# Fitting a nanobody to a SWIM-type domain protein

A surface that mixes greasy patches, charged side chains and exposed backbone asks a binder to bury the first while finding partners for the others. That is the problem posed by this site on a SWIM-type domain-containing protein from an Acidobacteriota bacterium, where helices sit beside a strand edge.

The target: MFKLVLSNPEKQLKNGFEKCRQMHPKVSINGAIGNYHVIGNENKYNVKLFRDERGQKIAECCCKANENGMFCYHIAAAVLAHTGIMRQRQAA

The starting nanobody: QVQLQESGGGLVQAGGSLRLSCAASGTTVSGKNMGWYRQAPGKEREFVAAITRYDVEVYADSVKGRFTISRDNAKNTVYLQMNSLKPEDTAVYYCAVDERERPYYREFDYWGQGTQVTVSS

Computed backbone of the complex, before any changes:
Amino acid sequence: MFKLVLSNPEKQLKNGFEKCRQMHPKVSINGAIGNYHVIGNENKYNVKLFRDERGQKIAECCCKANENGMFCYHIAAAVLAHTGIMRQRQAA
Amino acid sequence: QVQLQESGGGLVQAGGSLRLSCAASGTTVSGKNMGWYRQAPGKEREFVAAITRYDVEVYADSVKGRFTISRDNAKNTVYLQMNSLKPEDTAVYYCAVDERERPYYREFDYWGQGTQVTVSS
Repeated sequence: MFKLVLSNPEKQLKNGFEKCRQMHPKVSINGAIGNYHVIGNENKYNVKLFRDERGQKIAECCCKANENGMFCYHIAAAVLAHTGIMRQRQAA
Repeated sequence: QVQLQESGGGLVQAGGSLRLSCAASGTTVSGKNMGWYRQAPGKEREFVAAITRYDVEVYADSVKGRFTISRDNAKNTVYLQMNSLKPEDTAVYYCAVDERERPYYREFDYWGQGTQVTVSS
């Protein structure tokens, strides 16, 4: 997996967000916060969102686009879910 | 003014199914972040499912594969289809909407009154 830096997620994932409207992906936690199952067109993808030692937001996906260093809609879907999930953990 | 009204709760045997509805008035469900939460007696309210404004469906680990959130823009209604119900799914279920037009859901502005779901062994 390639580690992709999310320095400006709204710009970097804009096309991914719009593709989510078409694909209707389903996201759930894969064991721990920051690790997600994303189900698109019947395939399941693992997405990891974390911060590196410098505090940069990092995304990884097991899909073929990520193997080529590209942002996929699976990362976009996970980012949309992650912010709400993180907020709920903090409020609880 | 914004109002959300849940319906479709009730008593069901374990392994059964229910579909909850959340009818909105004073707002539209289209293009909004919508969510379902639940609260069992003596417990804190917990997240169940959400559908983001980009139609990404998000599920709590405890319900994934069993519950499905959807929306019907023509009926201005959000649904929660609950299959393979377990006694631990027993709770009051609340619908919520985020009226702010932002990409991520974080806080929900308006909440429904809740509908009771009871799953017997």

Nothing here has been assayed: all structures and binding effects are model predictions. Numbering is sequential along each chain, not an antibody scheme, and residues are the nanobody's unless marked as the target's. Each mutant is compared with the parent sequence, the best design so far.

## 1. Positions 101, 105 and 109

Do lysine in place of Glu101, phenylalanine in place of Tyr105 and glutamine in place of Asp109, all in CDR3, strengthen binding? No, predicted binding stays roughly level. Positions 101 and 109 make no steady contact, and Phe105 keeps the backbone hydrogen bond to target Gly84. The parent stays.

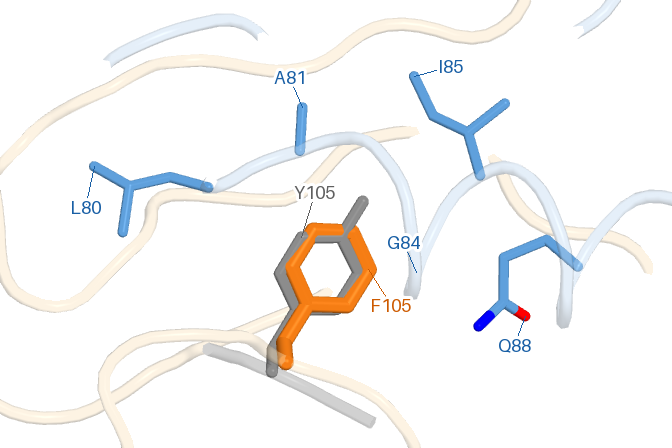
Phenylalanine in place of Tyr105 near target Ala81 and Gly84, with the old side chain gray, the new orange and the target blue. The close-ups each come from a single predicted structure, whose polar contacts are dashed; the text counts only contacts that most of the models share.

## 2. Positions 53 and 106

What should we expect from glutamate in place of CDR2's Arg53 and aspartate in place of CDR3's Arg106? Likely impaired binding. Both arginines sat near like charges, target Arg21 and Arg87, and Asp106 now forms a salt bridge with the latter. However, Tyr105 loses its backbone bond to target Gly84, which may offset the gain.

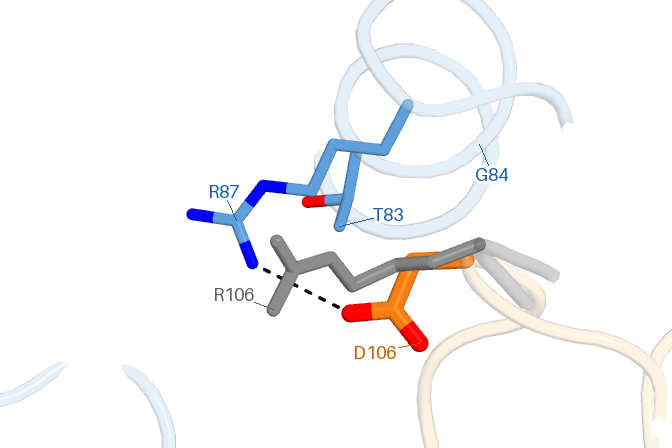
Aspartate in place of Arg106 beside target Thr83, Gly84 and Arg87.

## 3. Position 106

With tryptophan in place of Arg106, does the nanobody bind more or less avidly? More avidly, the model suggests. The like-charge pairing with target Arg87 disappears, while the indole lies against target Gly84 and the residue hydrogen-bonds to target Leu80's backbone. Glycine, lacking a side chain, probably leaves room for a flat ring. This mutant becomes the parent.

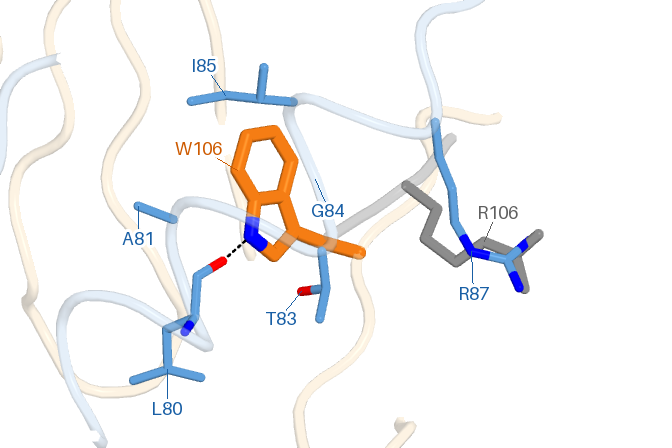
Tryptophan in place of Arg106 near target Leu80, Gly84 and Arg87.

## 4. Positions 55 and 58

With asparagine in place of Asp55 and alanine in place of Val58, would binding remain the same? No, it is predicted to increase. These CDR2 residues still touch target His24 and Ala81 respectively, while Tyr54 regains a backbone bond to target Arg21. The loop may sit more comfortably, though neither substitution can claim the credit alone. Both carry forward.

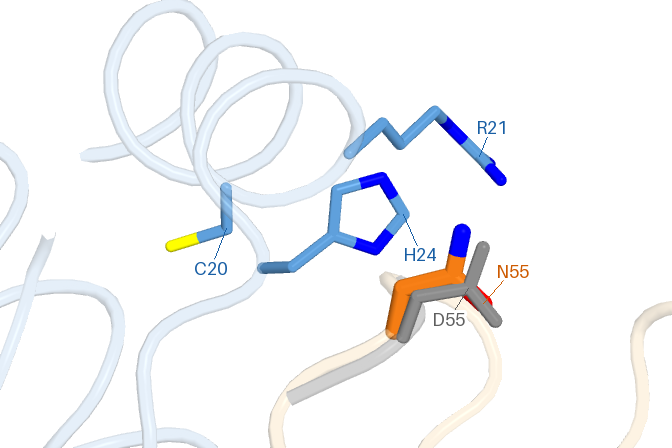
Asparagine in place of Asp55 near target Cys20, Arg21 and His24.

## 5. Positions 59 and 108

Do asparagine in place of Tyr59 and serine in place of Phe108 leave binding better or worse? Far worse, by prediction. In CDR2, position 59 loses its packing on target Ser28 and backbone bond to target Ile29. In CDR3, Ser108 gives up packing on target Gln88. Small polar groups seem poor replacements for these rings.

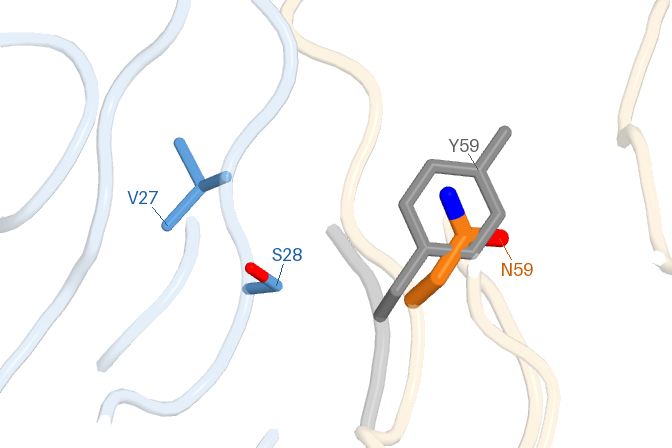
Asparagine in place of Tyr59 beside target Val27 and Ser28.

## 6. Positions 31, 58 and 104

Do threonine in place of Gly31, valine in place of Ala58 and aspartate in place of Tyr104 tighten the hold? No, modelled binding weakens. Thr31 in CDR1 makes no steady contact, and Val58 still meets target Ala81. Asp104 abandons the tyrosine's packing on target Pro9, Glu10 and Val79, plausibly because a short acid cannot cover that largely nonpolar patch.

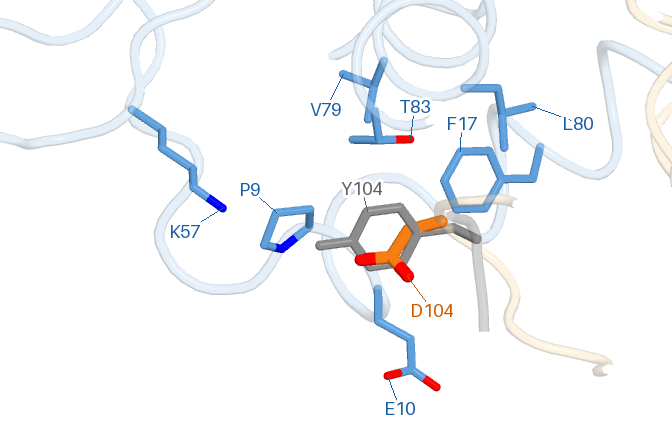
Aspartate in place of Tyr104 among target Pro9, Glu10, Phe17 and Val79.

## 7. Position 103

What is the outlook for histidine in place of Pro103 in CDR3? Binding is likely comparable. Histidine keeps the packing on target Glu10 and adds a hydrogen bond, which may barely repay the water it displaces. The parent stays.

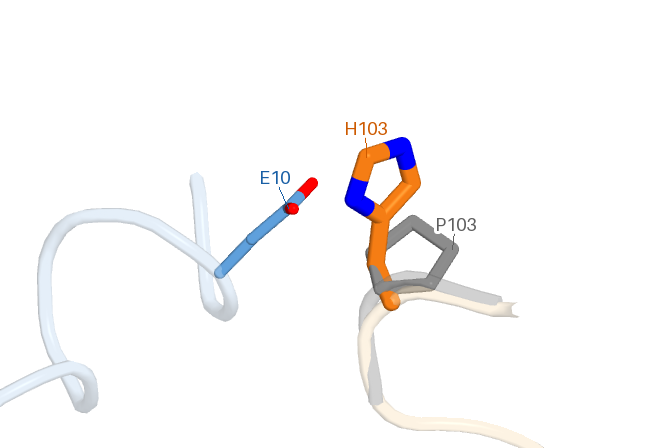
Histidine in place of Pro103 beside target Glu10.

## 8. Positions 52, 103 and 108

After phenylalanine in place of Thr52, histidine in place of Pro103 and tyrosine in place of Phe108, is binding more or less avid? Much less, the model indicates. Phe52 reaches target Ala81 as well as Leu80, but its CDR2 neighbors lose contacts, suggesting crowding. Tyr108 still touches target Gln88, though it could share the blame; histidine alone was neutral.

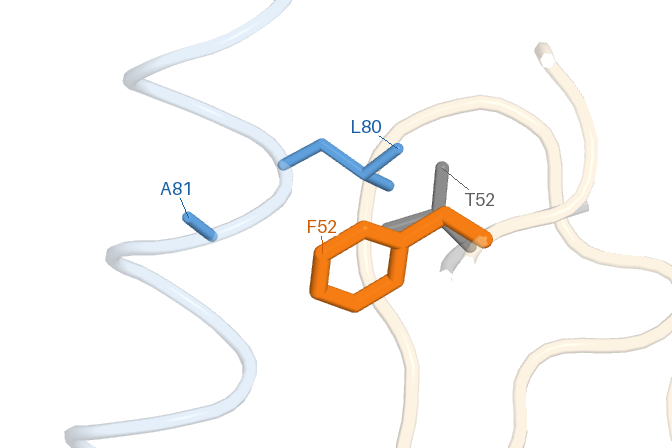
Phenylalanine in place of Thr52 near target Leu80 and Ala81.

## 9. Positions 53 and 108

Would lysine in place of Arg53 and valine in place of Phe108 leave binding unchanged? No, it is expected to decrease. Lys53 preserves the backbone bond to target Arg21, but Val108 loses touch with target Gln88, perhaps because it is too short.

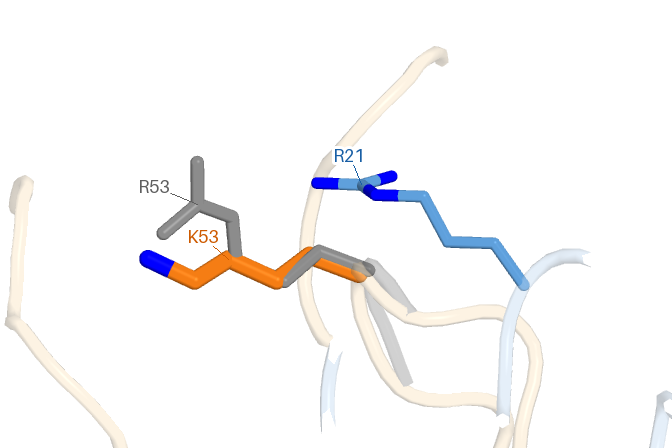
Lysine in place of Arg53 beside target Arg21.

## 10. Positions 56, 104 and 108

Is binding better or worse with phenylalanine in place of both Val56 and Tyr104, plus tyrosine in place of Phe108? Far worse, as computed. Phe56 keeps valine's hydrophobic partners and adds target His24, but nearby Tyr54 and Glu57 lose contacts, hinting at excess bulk. Phe104 also lets go of target Thr83, while Tyr108 stays on target Gln88.

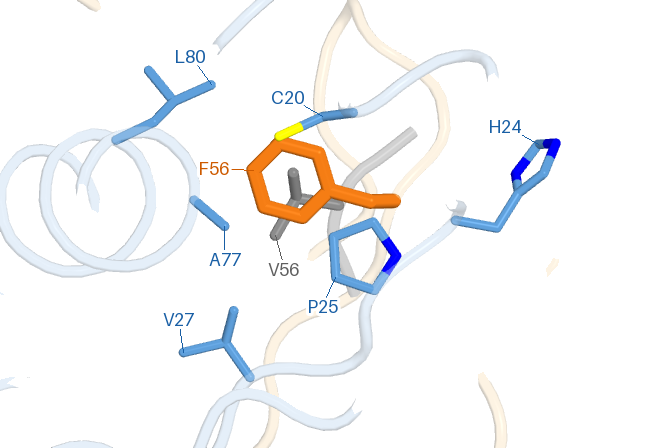
Phenylalanine in place of Val56 among target Cys20, His24, Pro25, Val27, Ala77 and Leu80.

## 11. Position 57

Does isoleucine in place of Glu57 strengthen binding? No, predicted binding gets much weaker. The backbone bonds to target Pro25 and Val27 survive, but packing on target Lys26 goes, and Ala58, Tyr59 and Asp61 lose contacts too. Glutamate's long, acidic side chain probably suits the lysine and helps seat this stretch of CDR2.

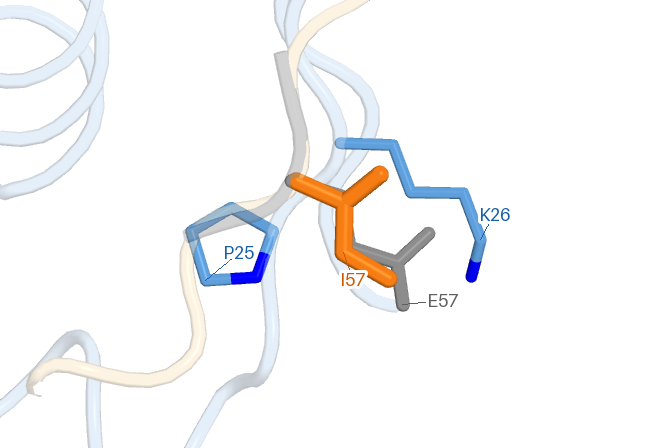
Isoleucine in place of Glu57 near target Pro25 and Lys26.

## 12. Position 105

How should phenylalanine in place of Tyr105 fare alone? Likely on a par with the parent, which stays. Either ring rests on target Thr83 and Arg87, so the hydroxyl seems dispensable here.

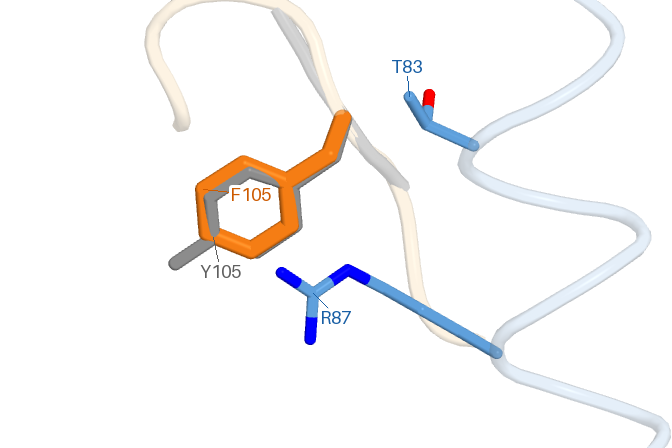
Phenylalanine in place of Tyr105 beside target Thr83 and Arg87.

## 13. Positions 55, 101 and 103

Do aspartate in place of Asn55, leucine in place of Glu101 and histidine in place of Pro103 make binding more or less avid? More avid, by prediction. Asp55 only grazes the target, and the other two make no steady contact. Trp106 gains a hydrogen bond to target Gly84's backbone, but the contacts offer no clear explanation. This mutant becomes the parent.

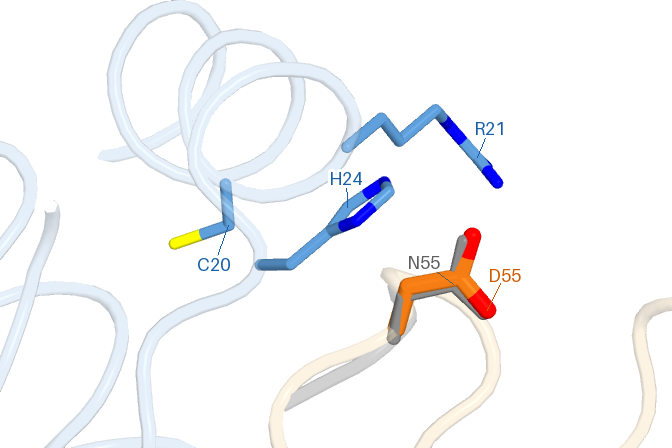
Aspartate in place of Asn55 near target Cys20, Arg21 and His24.

## 14. Positions 55, 57 and 104

Would binding hold steady with asparagine in place of Asp55, tryptophan in place of Glu57 and arginine in place of Tyr104? No, it is predicted to fall. Asn55 bonds to target Arg21's backbone, Trp57 keeps contact with target Lys26, and Arg104 forms a salt bridge with target Glu10. Losing the packing on target Pro9 and Glu107's bridge to target Arg87 may outweigh those gains.

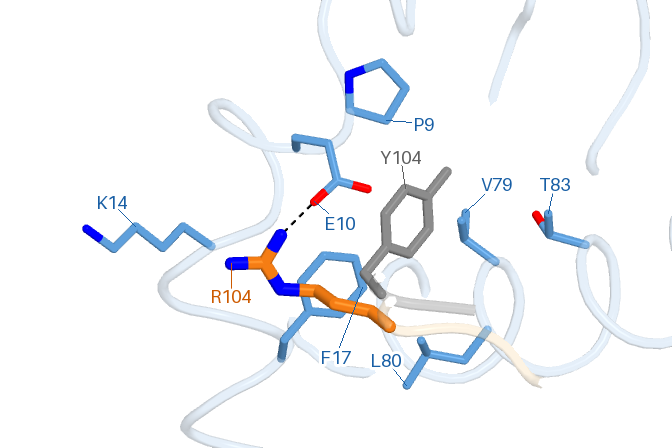
Arginine in place of Tyr104 near target Pro9, Glu10 and Phe17.

## 15. Positions 54, 57 and 105

Do leucine in place of Tyr54, aspartate in place of Glu57 and serine in place of Tyr105 help or hurt? They hurt modelled binding. Asp57 forms a salt bridge with target Lys26, but Leu54 releases target Arg21 and Ser105 releases target Arg87. Aromatic rings stack well against arginine, which may be what is missing.

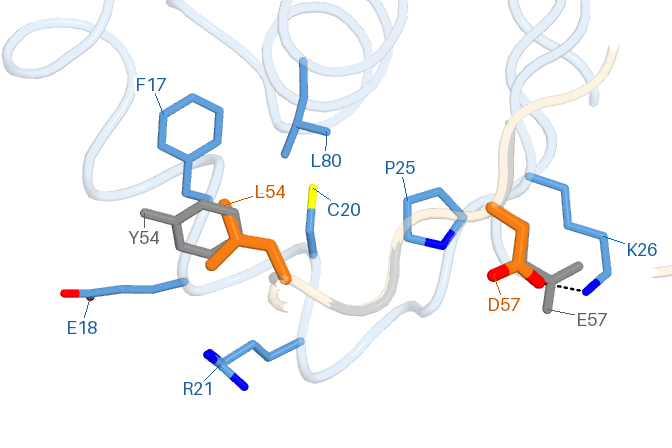
Leucine in place of Tyr54 and aspartate in place of Glu57 near target Phe17, Arg21, Lys26 and Leu80.

## 16. Positions 54 and 57

Do arginine in place of Tyr54 and leucine in place of Glu57 improve the grip? No, predicted binding is far weaker, and the model cannot place the nanobody reliably. Possibly Arg54 repels target Arg21, while leucine, like isoleucine, suits target Lys26 poorly.

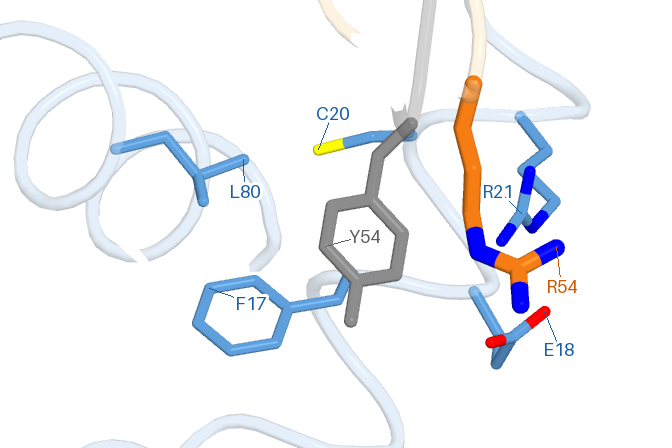
Arginine in place of Tyr54, laid onto the parent's pose, near target Phe17, Arg21 and Leu80.

## 17. Positions 53, 58 and 104

What should follow from aspartate in place of Arg53, tryptophan in place of Ala58 and valine in place of Tyr104? Likely severe impairment. No trustworthy pose emerges, so we can only guess that tryptophan crowds target Ala81 or that valine leaves target Phe17 uncovered.

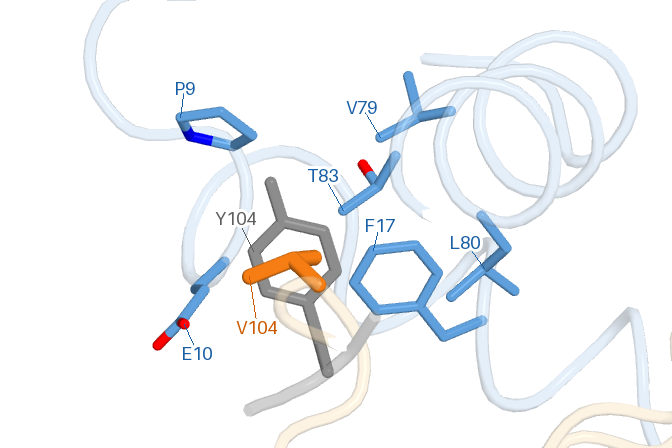
Valine in place of Tyr104 near target Pro9, Glu10 and Phe17.

## What this target wants

The best design is mutant 13: QVQLQESGGGLVQAGGSLRLSCAASGTTVSGKNMGWYRQAPGKEREFVAAITRYDVEAYADSVKGRFTISRDNAKNTVYLQMNSLKPEDTAVYYCAVDERLRHYYWEFDYWGQGTQVTVSS

It differs from the start by Ala58, Leu101, His103 and Trp106, and is predicted to bind far better, with a confidently modelled interface.

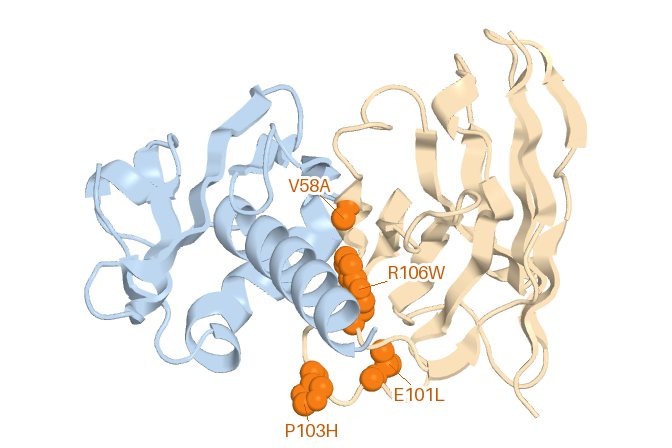
The final complex, with the target pale blue, the nanobody pale orange and side chains that differ from the start as orange spheres.

The predictions favor a CDR2 that pairs its backbone with target Pro25, Val27 and Ile29, with Glu57 alongside target Lys26. Around that pairing they favor aromatic Tyr54 and Tyr59, and compact Val56 and Ala58 against the target's hydrophobic surface.

In CDR3, they favor Tyr104 over target Pro9 and Phe17, either tested ring at 105, Trp106 against target Gly84, Glu107 paired with target Arg87, and Phe108 on target Gln88. The evidence is firmest for Trp106 and Glu57, where single substitutions shift predicted binding; most other preferences rest on combined changes.

The predictions discourage bulky rings at 52, 56 and 58, branched hydrophobic residues at 57, and trading aromatic packing for charge. Every mutant whose substitutions introduce a salt bridge is predicted to bind worse overall.